# Shaping a minibinder against a spider gag domain

The target was a retrotransposon gag domain-containing protein from Araneus ventricosus, and the binder a helical miniprotein of 63 residues. All structures and outcomes described here were computed, not measured.

Target sequence: MNVHGIPPPEAMKLAGNVVEKWNFFKVNWKNYSVVTELNEKDEKIKAALLFIIGRDTIRIHQHLDISPEERKDSSVIIEALSKYFKPAINVIYERSILNAAVQEDDESIEQYICRLRKLTSTCNYQNMLEELIRDRFLLSIQDLNNNKQLISDSKLTLQKAVDICKINESAN

Starting design: SMTKEEMREIIKEELSDLYDDDEIEELFQAVADLDDFYDLSEEDQKFLLAILIYQARQEKAEN

The two are predicted to dock like this:
Amino acid sequence: MNVHGIPPPEAMKLAGNVVEKWNFFKVNWKNYSVVTELNEKDEKIKAALLFIIGRDTIRIHQHLDISPEERKDSSVIIEALSKYFKPAINVIYERSILNAAVQEDDESIEQYICRLRKLTSTCNYQNMLEELIRDRFLLSIQDLNNNKQLISDSKLTLQKAVDICKINESAN
Amino acid sequence: SMTKEEMREIIKEELSDLYDDDEIEELFQAVADLDDFYDLSEEDQKFLLAILIYQARQEKAEN
Repeated sequence: MNVHGIPPPEAMKLAGNVVEKWNFFKVNWKNYSVVTELNEKDEKIKAALLFIIGRDTIRIHQHLDISPEERKDSSVIIEALSKYFKPAINVIYERSILNAAVQEDDESIEQYICRLRKLTSTCNYQNMLEELIRDRFLLSIQDLNNNKQLISDSKLTLQKAVDICKINESAN
Repeated sequence: SMTKEEMREIIKEELSDLYDDDEIEELFQAVADLDDFYDLSEEDQKFLLAILIYQARQEKAEN
């Protein structure tokens, strides 16, 4: 049990390259837990994980979408944290693709909204997803006259904006 | 078995040379409600606290 000659993993920090830091933490934790025999009991290994992982990540763990029964298993906690710490580069890249999207010349309104929904599905926007799609849609449709009409409506929903644009598309 | 107040006092005693009272309380509060800790043996409790203190001291030395 006493392994003072082997340093514990550094606590997980949430600054910089979080994906790389999480991958290093997982490897270091696995090695440390085996060498120090922390894996002998479920409650012992879970308590040790949470003590070592650091306070910022303890707070994230408290809000993971896993059941109380699942929270008893440190492997489930680690898997859920791995999903939480999705590659930041992939998210930034996916958001850049969304933010550059414009309706293409041969693309109907219906085709464009479907493409926007697909693009936003990988952007990890927990709140305001419909509003973000609406805002990108309004900035990027081919018909600028629809844009001016629509942004005057302080209660505009994504569905209303799409419906209006589809009607105007059919009239042409 | 260690109480929450005993844990707070150990953390304060071991880190007061490097951390102020607010920082110590914040560190204590992060781990105070991890209830599985209080069911561990006294040896395991001391081991985990030693790790926590070691990490905090190393973090200060690096900065």

The starting design laid its fourth helix across a largely hydrophobic patch. Binder V31, L34, F37, L48 and L52 gathered around target F51, while binder F47 and I51 reached the target's N-terminal loop. Around the rim, binder E26, D36, D44 and E59 formed salt bridges with target R55, K46, K44 and K13, respectively.

## Round 1

L40→M with L49→V ranked worse than the starting design. Binder L40, in a loop, had rested against target E43 and K44, while L49 only grazed target F51. The variant could not be placed reliably, leaving the cause unclear.

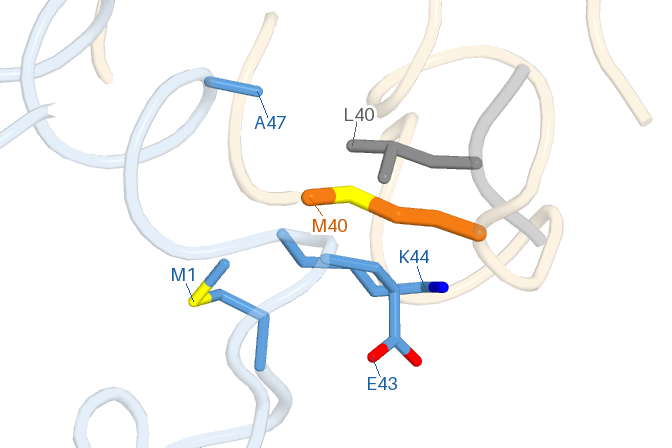
L40→M beside target M1, E43, K44 and A47, with the old side chain gray, the new one orange and target residues blue. Dashes in these pictures mark polar contacts in a single prediction; only those that persist from model to model count as bonds in the text.

## Round 2

L34→V with F47→H scored about level with the running best, which stayed in place. In the binder's loop, valine kept target L50 and F51 and exchanged I58 for A47. On helix 4, histidine kept target V3 but lost L38. Both positions seemed to tolerate modest change.

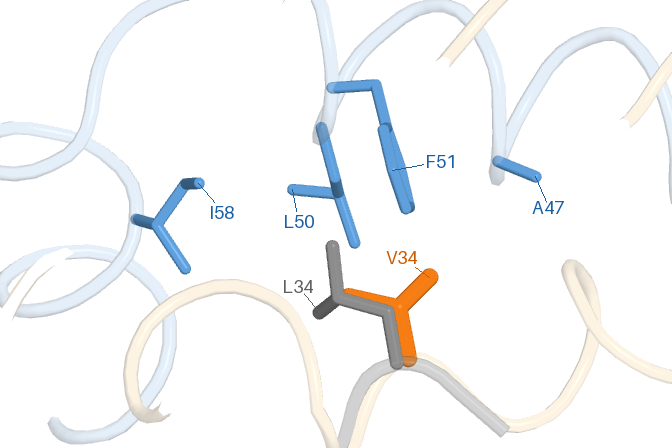
L34→V with target A47, L50, F51 and I58.

## Round 3

The variant carrying L48→I and Q55→V was predicted to bind worse and had no dependable pose. Binder L48 had lain against target A47, A48 and F51, and Q55 had hydrogen-bonded to the backbone of target P9 and I52. Valine's side chain cannot make those bonds, and both β-branched replacements may have strained helix 4.

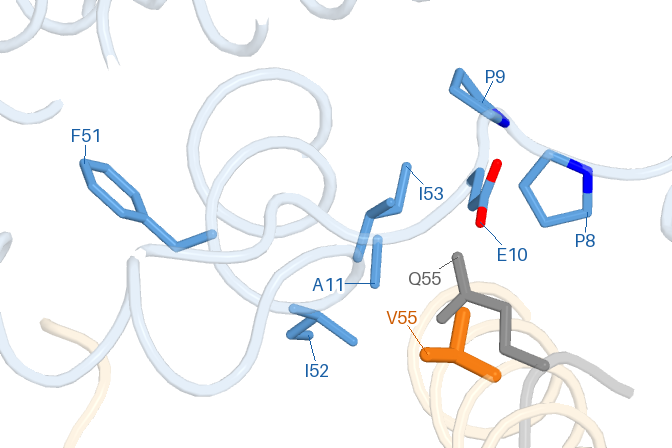
Q55→V with target P8, P9, A11 and I52.

## Round 4

D36→F with F47→E scored below the running best. On helix 3, phenylalanine replaced the salt bridge to target K46 with packing against K46 and A47. Glutamate at 47 paired with target K44 but gave up V3 and L38. The new contacts apparently did not repay the losses.

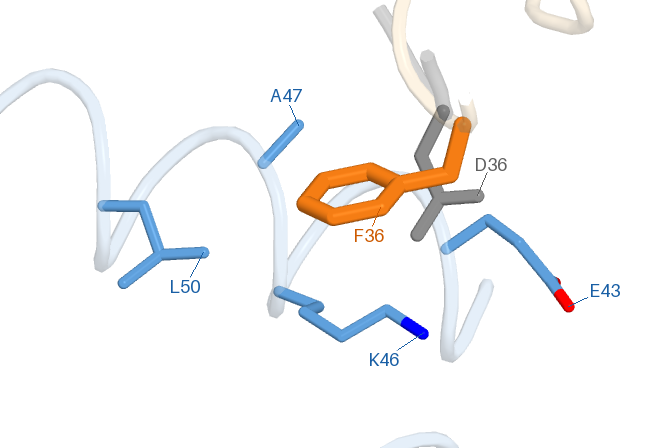
D36→F with target E43, K46, A47 and L50.

## Round 5

Combining F37→E and I51→A gave a design that ranked worse. Binder F37 had packed against target F51, and I51 against target P8, Y32 and I52. No convincing complex emerged, plausibly because the pair removed nonpolar surface and brought a charge to the hydrophobic patch.

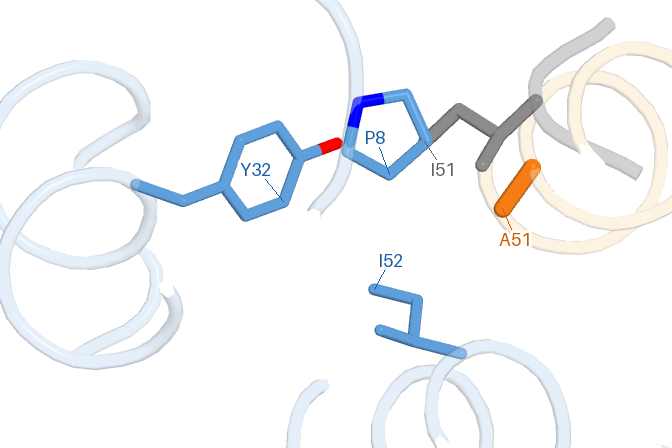
I51→A with target P8, Y32 and I52.

## Round 6

With A30→R and Q55→N, the design scored far below the running best, and its placement was uncertain. Binder A30, on helix 2, had sat against target R55, where another arginine could bring crowding and repulsion. Asparagine shortened the amide that had reached the target backbone, but the two effects could not be separated.

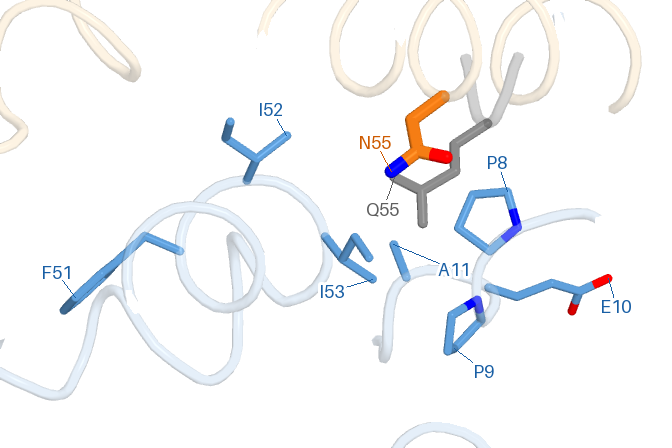
Q55→N with target P8, P9, A11 and I52.

## Round 7

L27→S with E43→V was predicted to bind far worse, and no pose was trustworthy. Binder L27 had only brushed target R55, and binder E43 had no consistent partner, so the contacts explain little. Weakened packing within the binder is one possibility.

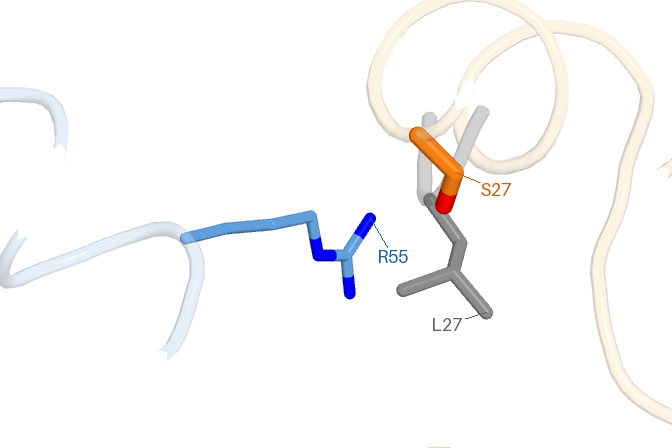
L27→S with target R55.

## Round 8

D36→S with Q55→N ranked far better and became the running best. The binder shifted on the target. Serine gave up the salt bridge to target K46 and nestled against E43 and K44, hydrogen-bonding to their backbone. Asparagine kept the bond to target I52, lost the one to P9, and packed against A11 and G54. Binder Y19 and L27 now met target R55, while A30 moved to target Q62 and E26 lost its salt bridge.

Shorter side chains may have allowed a closer fit. Neither substitution earned the credit alone, and round 6 had shown Q55→N faring very differently with another partner.

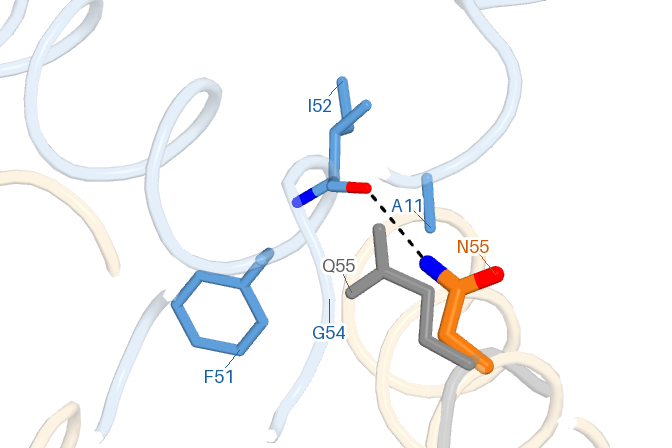
Q55→N with target A11, F51, I52 and G54, the old binder overlaid on the new pose.

## Round 9

D44→T and F47→P together scored far below the new running best. Binder D44 had packed against target M1, whereas threonine merely skimmed V3 and H4. Proline traded the ring's contacts with target M1, N2 and P8 for V3. Lacking a backbone amide hydrogen, it probably also disturbed helix 4.

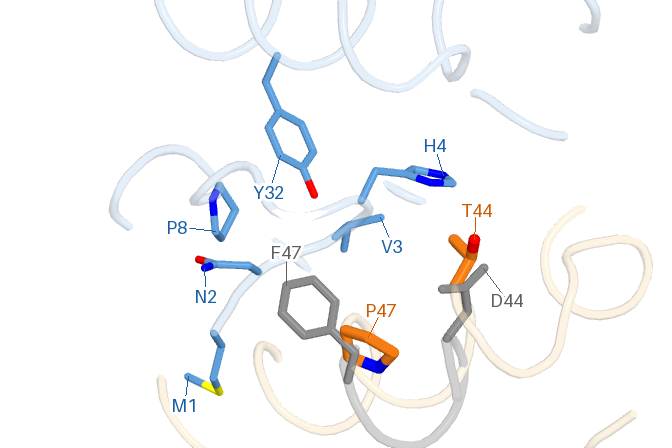
F47→P and D44→T with target M1, N2, V3, H4 and P8.

## Round 10

The pairing of M7→V and F37→L ranked far worse, without a credible pose. Binder M7, on helix 1, had lain at the edge of target F51, and F37 directly against it. Smaller side chains may have loosened both that contact and the binder's core.

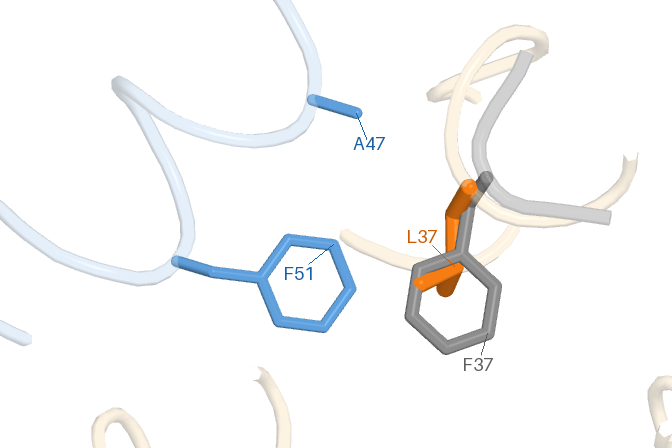
F37→L with target A47 and F51, the variant overlaid on the earlier pose.

## Round 11

L27→V with F37→Y was predicted to bind far worse. Valine still touched target R55, and tyrosine still met F51. Binder E26 regained its salt bridge, but A30, A56 and E59 lost contact with target Q62, R55 and G54, respectively. These changes hardly explain so large a drop, though both sites may demand a precise shape.

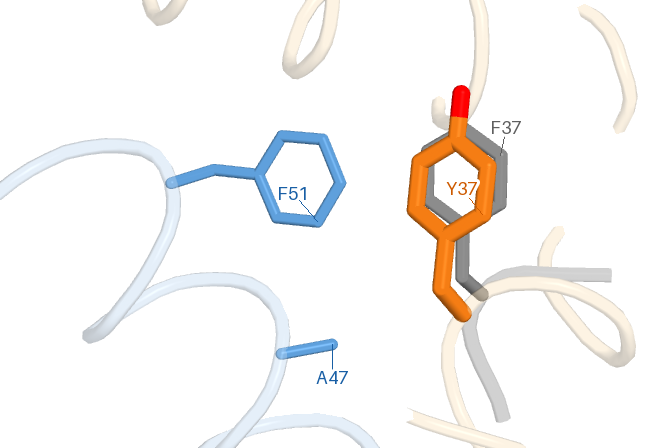
F37→Y with target A47 and F51.

## Round 12

A30→R with L49→M scored far below the running best and could not be positioned with confidence. Binder A30 had faced target Q62, near R55 and R59, while L49 had little contact with target F51. As in round 6, arginine may have been too large and too positive for this surface, although it was never tested alone.

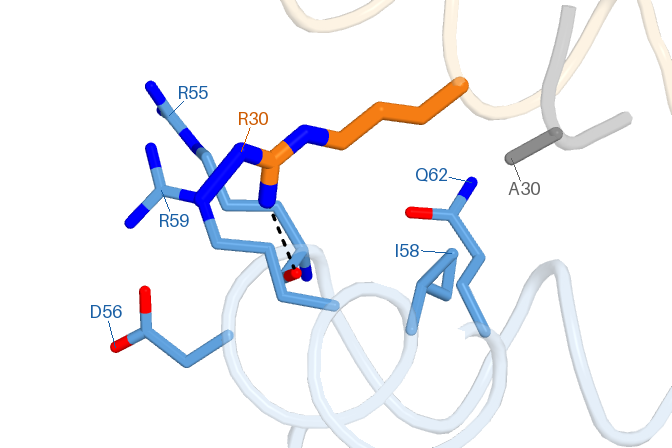
A30→R with target R55, R59 and Q62.

## Round 13

A design with L34→Y and I51→A ranked worse. Tyrosine reached target R71 and K72 and hydrogen-bonded to the R71 backbone, but left F51. Alanine lost target P8 and I52 and only grazed F51. Contacts gained at the periphery seemed a poor exchange for central packing.

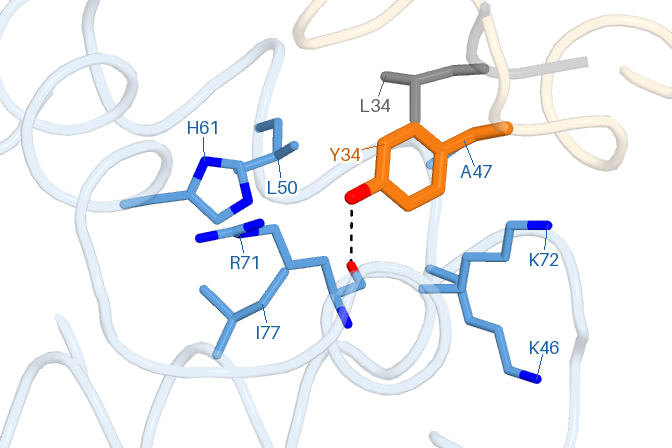
L34→Y with target A47, L50, R71 and K72.

## Round 14

S36→A with I51→T was predicted to bind better and became the running best. Alanine stayed against target E43 and K44 without serine's hydrogen bonds, suggesting that small size mattered more than the hydroxyl. Threonine released target P8 but, unlike alanine in round 13, kept I52. Binder E43 gained target H4, and D44 hydrogen-bonded to the backbone of target V3. The improvement belonged to the pair.

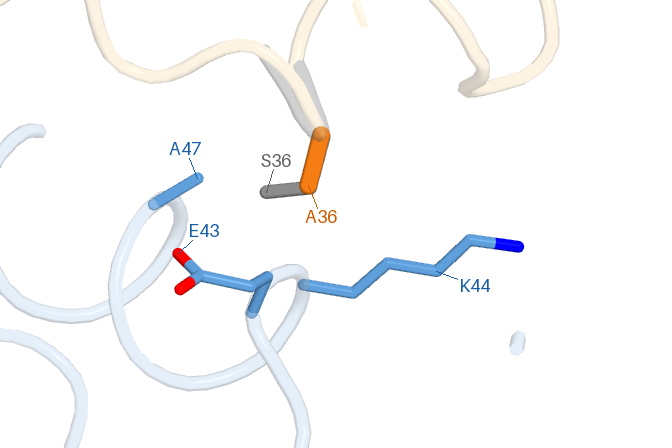
S36→A with target E43, K44 and A47.

## Round 15

Introducing E43→R and L48→D left the design ranking far worse, with no reliable complex. Binder E43 had touched target H4, while L48 sat among target V3, A48, F51 and I52. Burying a carboxylate there would be costly and was the likelier cause, though the charge reversal at 43 could have contributed.

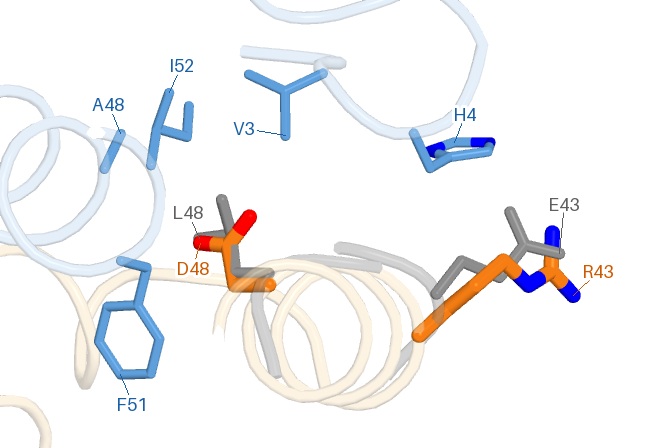
L48→D and E43→R with target V3, H4, A48, F51 and I52, the variant overlaid on the earlier pose.

## Round 16

L52→G with E59→N scored far below the running best, and the pose was unresolved. Binder L52 had packed against target F51 and shared a backbone hydrogen bond with it. E59 had bonded to the backbone of target R55 and D56, despite the nearby negative charge of D56. Glycine probably both hollowed the interface and weakened the helix.

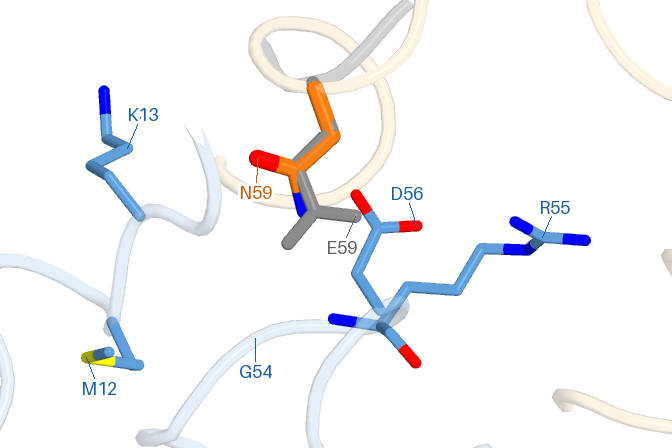
E59→N with target K13, G54, R55 and D56, the variant overlaid on the earlier pose.

## What this target favors

The best design came from round 14 and differed from the start by D36→A, I51→T and Q55→N. It ranked far better than the starting design, with a confidently modelled interface.

Final design: SMTKEEMREIIKEELSDLYDDDEIEELFQAVADLDAFYDLSEEDQKFLLATLIYNARQEKAEN

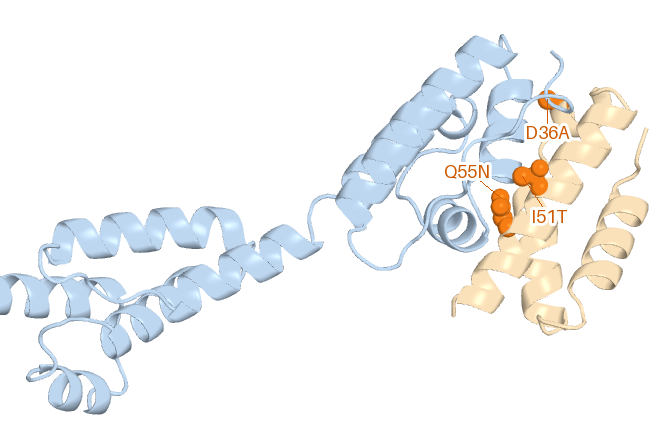
The final complex, with the target pale blue, the binder pale orange and side chains differing from the start as orange spheres.

The predictions favored a hydrophobic cluster around target F51, built from binder M7, V31, L34, F37, L48 and L52, with F47 covering the target's N-terminal loop. They also favored compact side chains where the chains approached closely: alanine or serine at 36, threonine at 51 against target I52, and asparagine at 55 bonding to that residue's backbone. At the rim, acidic binder residues suited the model, with E26 facing target R55 and R59, D44 bonding to V3 and H4, and E62 pairing with K13.

Because substitutions came in pairs, the cautions are inferences. The predictions disfavored charge in the hydrophobic cluster, arginine at 30, bulky rings at 34 or 36, alanine at 51, proline or glycine in helix 4, and even conservative replacements of binder L27 and F37.